# Recognizing a mixed helical surface on a PC4-like protein

A surface that mixes hydrocarbon with charge poses a double problem: a partner must cover the nonpolar groups without stranding the polar ones away from water. The target here, a transcriptional coactivator p15 (PC4) C-terminal domain-containing protein from Planctomycetota, offered such a site, with leucines lying among charged side chains on a helical face bordered by β-strands. All structures and binding outcomes below were computed, not measured.

Target sequence: MPRRKRMDSSENTQPEAEFRINGVKAVVWKNDTRNGHMFNTILVRVYKDTEDEWKETHSLGRDDLLAAGKVLDEAHSFILGEERKARSAE

The starting design, a helical minibinder of 89 residues: MSEEEEALVDEFVAAHDAAKANPNDKELLVKAAETALKVYDATGDENVLVSFLTTFAIVLKTGDPELAEKMLKQNREVIKKVEARRAAS

Modelled complex:
């Protein structure tokens, strides 16, 4: 009989935050490290392909410029707030 | 396009290519971002600002707090400049 293995503890399945304007989003991930944690921000654009399925890309066009700048601003402000909370809770 | 604008574009292309080839080199990332801003200021070409945003996202991904704060301030000025130019056109 094949052995089933749970993978939930080794996979980060939910971001800490997500900021979206139109099809552009900044996704903030928290990764545990030996010295605490680290935040990473992923900038993606979502779109519907010709088969009406949602896809993501790291490619941005000129029309995405303001949305991208604004979601990155929000993502960084969120990270700064989380780092201040962590320092205060110590 | 003027000779001054062409020189700025050449500087940007060289800096962009160097940063892309060496994405962990902070000095190259800063140079690419600064040259993109210079080209935008001179020409209004928004395509170079996509390169600035890509660099900012890389900086946020690497977690360099001093560089991230500097680029956050630059990003806020970019938003203001783009909004102003688009409103004027």
């Amino acid at each position: 009989m094949p052995r089933r293995k749970r993978m939930d503890s080794s996979e980060n399945t939910q971001p800490e935050a997500e900021f979206r304007i139109n099809g552009v989003k900044a996704v903030v991930w928290k990764n545990d490290t030996r010295n605490g944690h680290m935040f990473n921000t992923i900038l993606v654009r979502v779109y519907k392909d010709t088969e009406d399925e949602w896809k993501e890309t790291h490619s941005l066009g000129r029309d995405d410029l303001l949305a991208a700048g604004k979601v990155l601003d929000e993502a960084h402000s969120f990270i700064l707030g989380e780092e201040r909370k962590a320092r205060s809770a110590e | 396009m003027s000779e001054e604008e062409e020189a700025l574009v050449d500087e940007f292309v060289a800096a962009h290519d160097a940063a892309k080839a060496n994405p962990n080199d902070k000095e190259l990332l800063v140079k690419a971002a600064e040259t993109a801003l210079k080209v935008y200021d001179a020409t209004g070409d928004e395509n170079v600002l996509v390169s600035f945003l890509t660099t900012f996202a890389i900086v946020l991904k690497t977690g360099d707090p001093e560089l991230a704060e500097k680029m956050l301030k630059q990003n806020r000025e970019v938003i203001k400049k783009v909004e102003a130019r688009r409103a004027a056109s």

The binder met the target through its helices 3 and 4. Each design was made from, and compared with, the best one so far, called the template.

## 1. F56W

Binder F56, in helix 3, packed against target L72. The predicted affinity of variant F56W was lower than the template's. No reliable bound arrangement emerged, suggesting that the larger indole ring did not fit where the phenyl ring had sat.

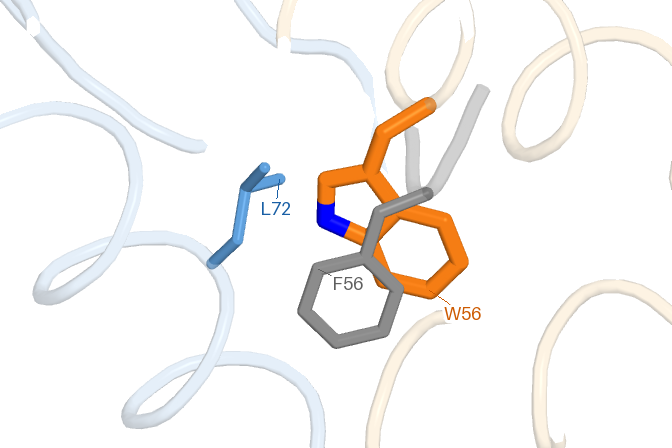
F56W beside target L72, with the old side chain in gray, the new one in orange and target residues in blue. The close-ups each come from a single predicted structure, whose polar contacts are dashed; the text counts only contacts that most of the models share.

## 2. N75Q

In helix 4, binder N75 lay against target G69 and hydrogen-bonded to its backbone. With N75Q, predicted binding got much worse, and the binder could not be placed with confidence. Glycine lets a neighboring helix approach closely, and glutamine's extra methylene probably carried the amide beyond its backbone partner.

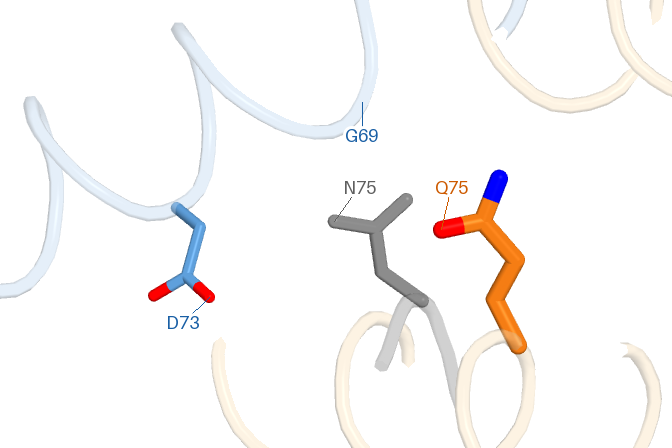
N75Q overlaid on the template's pose, near target G69 and D73.

## 3. R76S

Binder R76, also in helix 4, rested on target D73 and formed a salt bridge with it. When R76S was introduced, modelled binding was greatly weakened. No dependable complex was obtained, presumably because serine had neither the reach nor the charge to pair with the aspartate.

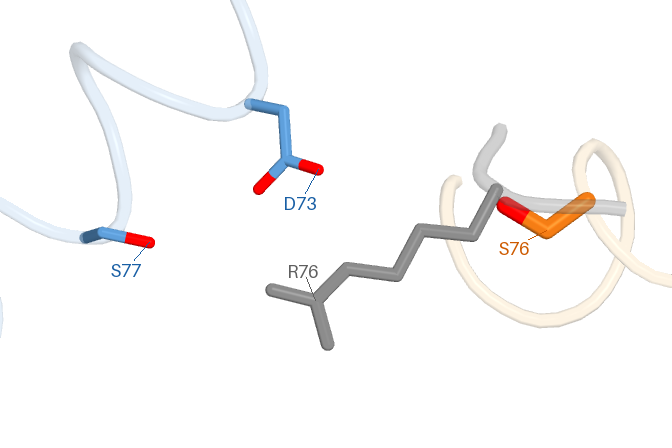
R76S overlaid on the template's pose, near target D73 and S77.

## 4. E46F

Binder E46, in helix 3, packed against target R62 and L65. The E46F variant was predicted to be far less able to bind, and its position on the target was uncertain. A ring might have suited the leucine, but it added bulk and removed a negative charge beside the arginine, and either could have been costly.

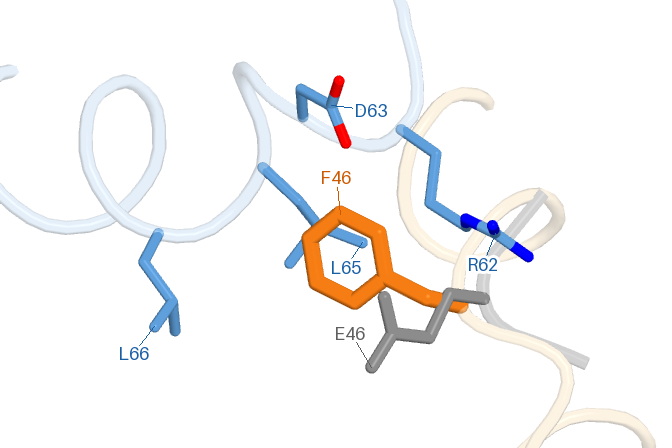
E46F overlaid on the template's pose, near target R62, D63, L65 and L66.

## 5. A19L

Binder A19, in helix 1, had no persistent contact with the target. Introducing A19L gave an improvement in predicted binding, and this design became the template. The leucine also stayed clear of the target, so contacts did not explain the gain; better packing within the binder was one possibility.

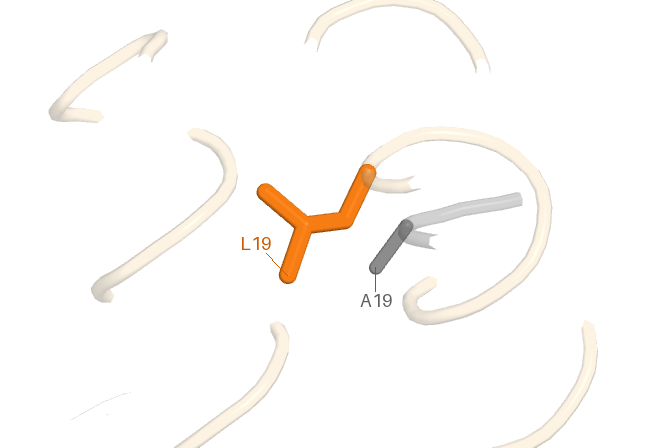
A19L, with no target residue close enough to be drawn.

## 6. V30T/V50S

Binder V30, in helix 2, lay away from the interface, while V50, in helix 3, grazed target L60, G61 and L65. With V30T/V50S, the computed binding was tighter, and both mutations were carried forward. T30 remained out of contact, and S50 only brushed target L60 and L65. These contacts offered no clear explanation, and neither mutation could be credited alone.

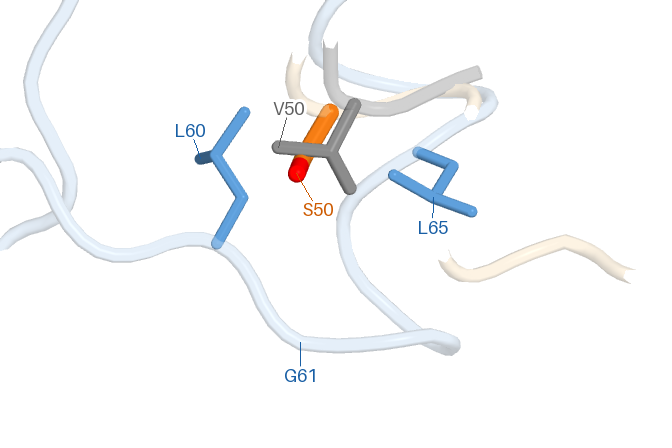
V50S near target L60, G61 and L65.

## 7. E46A/E69N

In this template, binder E46 packed on target R62 and formed a salt bridge with it, while binder E69, in helix 4, skimmed target H76. The predicted affinity of variant E46A/E69N was far lower, with no well-defined complex. Losing the carboxylate beside the arginine was a plausible cause, although E69N could have contributed.

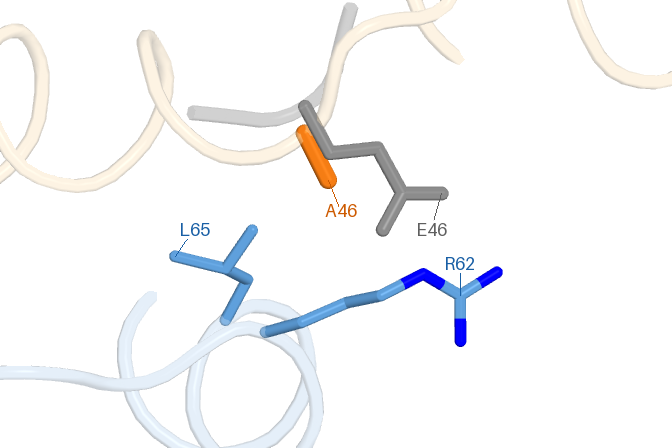
E46A overlaid on the template's pose, near target R62 and L65.

## 8. E46R

This mutation reversed the charge of binder E46, the salt-bridge partner of target R62. With E46R, predicted binding got much worse. No trustworthy pose was found, consistent with replacing an attractive ion pair by two facing positive charges.

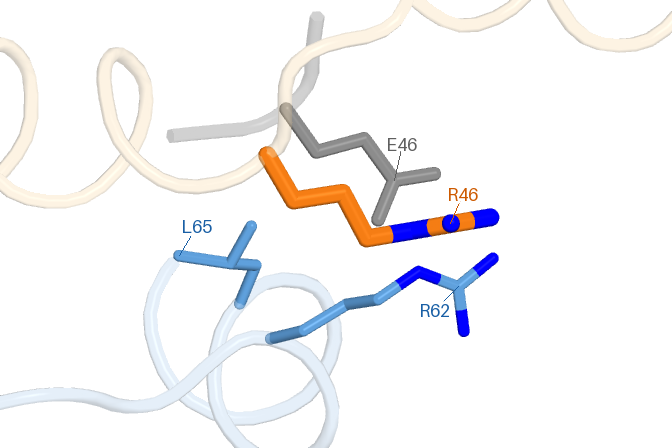
E46R overlaid on the template's pose, near target R62 and L65.

## 9. G63F

Binder G63 sat in the loop between helices 3 and 4, without lasting target contact. When G63F was introduced, modelled binding was sharply weakened and the placement of the binder became unreliable. No lost contact accounted for this. Glycine adopts backbone angles that are unfavorable for other residues, and the loop may have needed them to align the two helices.

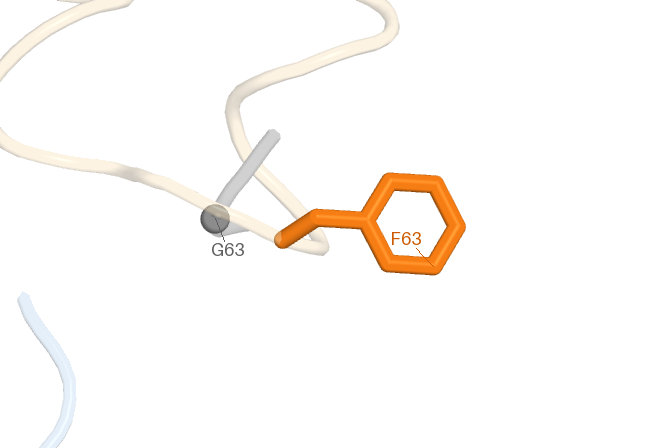
G63F overlaid on the template's pose, with no target residue close enough to be drawn.

## 10. L53I/E69K

Binder L53, in helix 3, nestled among target L60, L65, A68 and L72, whereas binder E69 made only glancing contact with target H76. The L53I/E69K variant was predicted to be much less able to bind. I53 retained only its packing on target A68, and K69 still grazed target H76. Isoleucine branches closer to the backbone than leucine and perhaps could not fill the same hollow, though the charge reversal may also have mattered.

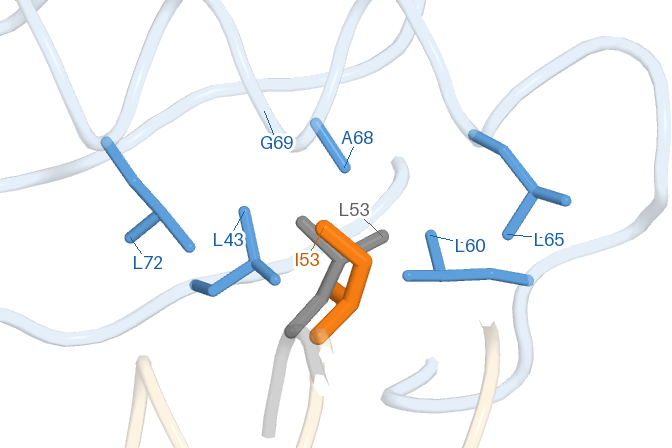
L53I among target L43, L60, L65, A68, G69 and L72.

## 11. E46F

Phenylalanine was again substituted for binder E46, this time in a template where the glutamate formed a salt bridge with target R62. Introducing E46F gave a steep decline in predicted binding, without a credible bound pose. Aromatic, small and basic replacements had now all fared badly, the small one as part of a pair. Their shared loss of negative charge was the simplest explanation.

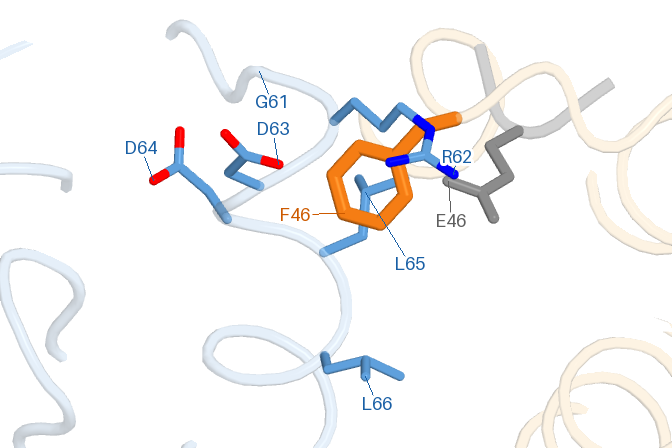
E46F overlaid on the template's pose, near target R62, D63, L65 and L66.

## 12. A57S/L72R

Binder A57, in helix 3, lightly touched target T41, L43 and L72, and binder L72, in helix 4, packed on target D73 and H76. With A57S/L72R, the computed binding was tighter, and this design became the template.

S57 packed against target L72. R72 formed a salt bridge with target D73, lay against H76 and S77, and hydrogen-bonded to S77. Elsewhere, binder T62 gained packing on target M38 and F39, while binder K61 lost its packing on target N40. Arginine plausibly suited this polar patch by combining a hydrocarbon stem with a charged tip, but its effect was not separated from that of A57S.

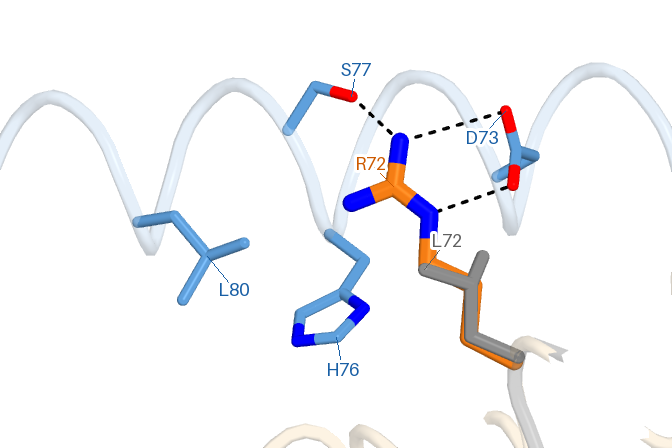
L72R near target D73, H76, S77 and L80.

## 13. K61S

Binder K61, at the end of helix 3, brushed target M38 and F39 in the strand region. The predicted affinity of variant K61S was higher, and it was adopted as the template.

S61 hydrogen-bonded to the backbone of target T41, and binder R72 gained a hydrogen bond to the backbone of target D73. Packing was lost between binder S57 and target L72, and between binder T62 and target M38 and F39. A small polar residue apparently approached the strand better than a long, mobile lysine, with the hydrogen bonds outweighing the lost packing.

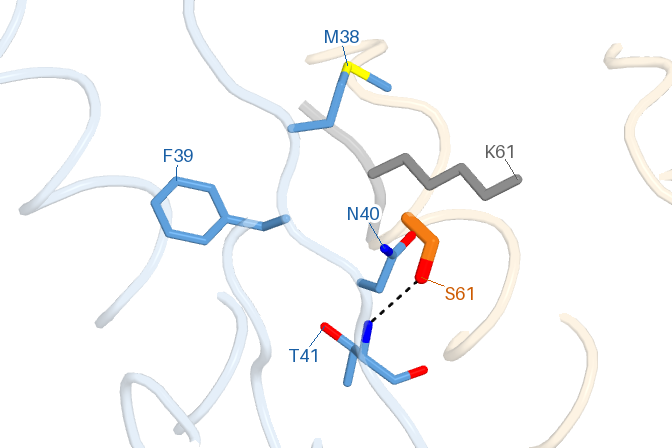
K61S near target M38, F39, N40 and T41.

## 14. A68N/R72F

In helix 4, binder A68 and R72 both packed on target H76. R72 also made a salt bridge and a backbone hydrogen bond with target D73, and a hydrogen bond to target S77. With A68N/R72F, predicted binding stayed about where it was, and the template was kept.

N68 only grazed the histidine, while F72 packed on target D73 and H76 without the polar bonds. Binder L60 gained packing on target I79, and binder I79 lost its packing on target L66. New packing may have offset the missing bonds, so the arginine appeared replaceable, at least alongside A68N.

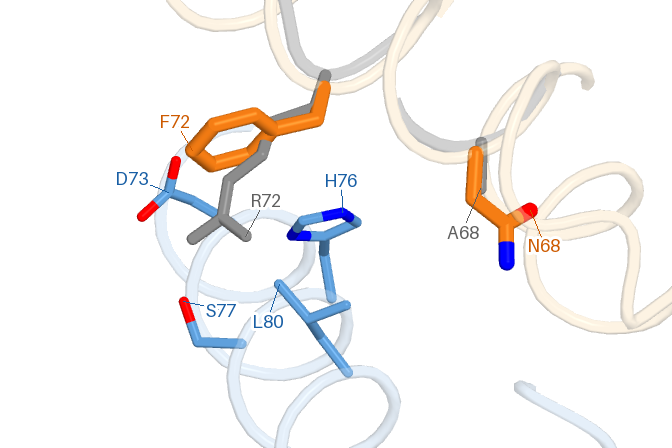
R72F and A68N near target D73, H76, S77 and L80.

## 15. E83H

Binder E83, late in helix 4, packed on target L66 and formed a salt bridge with target K70. When E83H was introduced, modelled binding was essentially unchanged, and the mutation was not retained. H83 kept the leucine contact but lost the salt bridge. That ion pair probably contributed little, as is common when water competes for charges at an interface's edge.

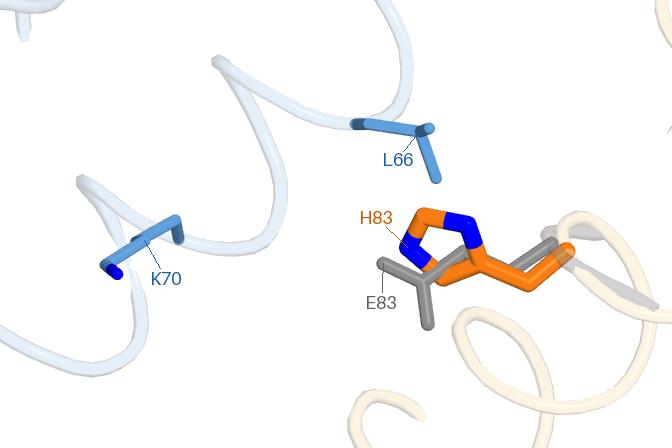
E83H near target L66 and K70.

## 16. S61P

Binder S61 hydrogen-bonded to the backbone of target T41. The S61P variant was predicted to be far less able to bind. The hydrogen bond disappeared and P61 packed on target F39. Binder S57 and T62 regained packing on target L72 and F39, respectively, while binder A68 lost its packing on target H76.

Lysine had also lacked the hydrogen bond, so its absence may not have been the whole cause. Proline's rigid ring may also have distorted the end of helix 3.

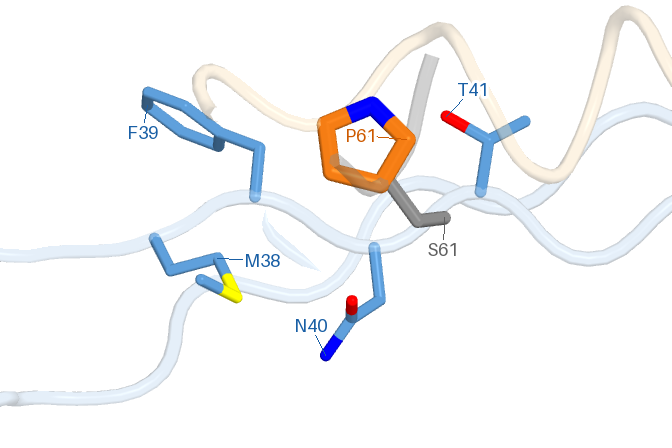
S61P near target M38, F39, N40 and T41.

## What the predictions favored

The best design came from design 13 and carried A19L/V30T/V50S/A57S/K61S/L72R. It was predicted to bind far better than the starting design, through a confidently modelled interface.

Its sequence: MSEEEEALVDEFVAAHDALKANPNDKELLTKAAETALKVYDATGDENVLSSFLTTFSIVLSTGDPELAEKMRKQNREVIKKVEARRAAS

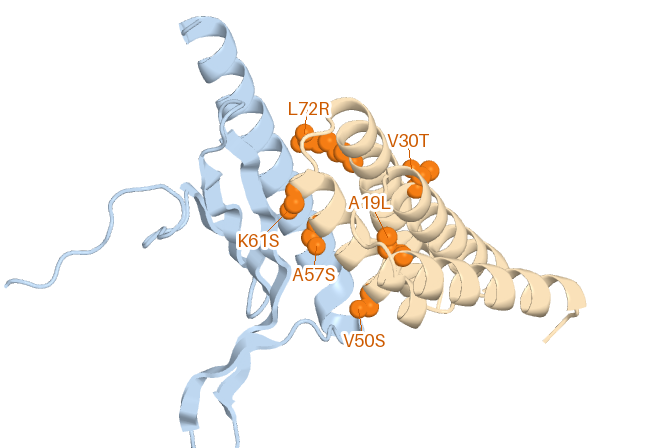
The final complex, with the target in pale blue, the binder in pale orange and side chains that differ from the start as orange spheres.

The predictions favored a closely fitted nonpolar center. Binder L49, L53, F56 and L60 together covered target L60, L65, A68 and L72, while binder I79 and V82 covered target L66. Of these binder positions, only 53 and 56 were varied, and the original leucine and phenylalanine fared best, the leucine in comparison with a double mutant.

Around that center, the favored binder had asparagine at 75 for the backbone of target G69, arginine at 76 for target D73, and serine at 61 for the backbone of target T41. Glutamate was preferred at 46, near target R62 and L65, although its salt bridge was absent from the final model. Binder positions 72 and 83 were more forgiving: arginine or phenylalanine (with A68N) served at the first, and glutamate or histidine at the second.

The changes to avoid, by these predictions, were extra bulk at binder position 56, a longer amide at 75, loss of charge at 46 or 76, proline at 61, a bulky replacement for the loop glycine at 63 and, less certainly, β-branching at 53.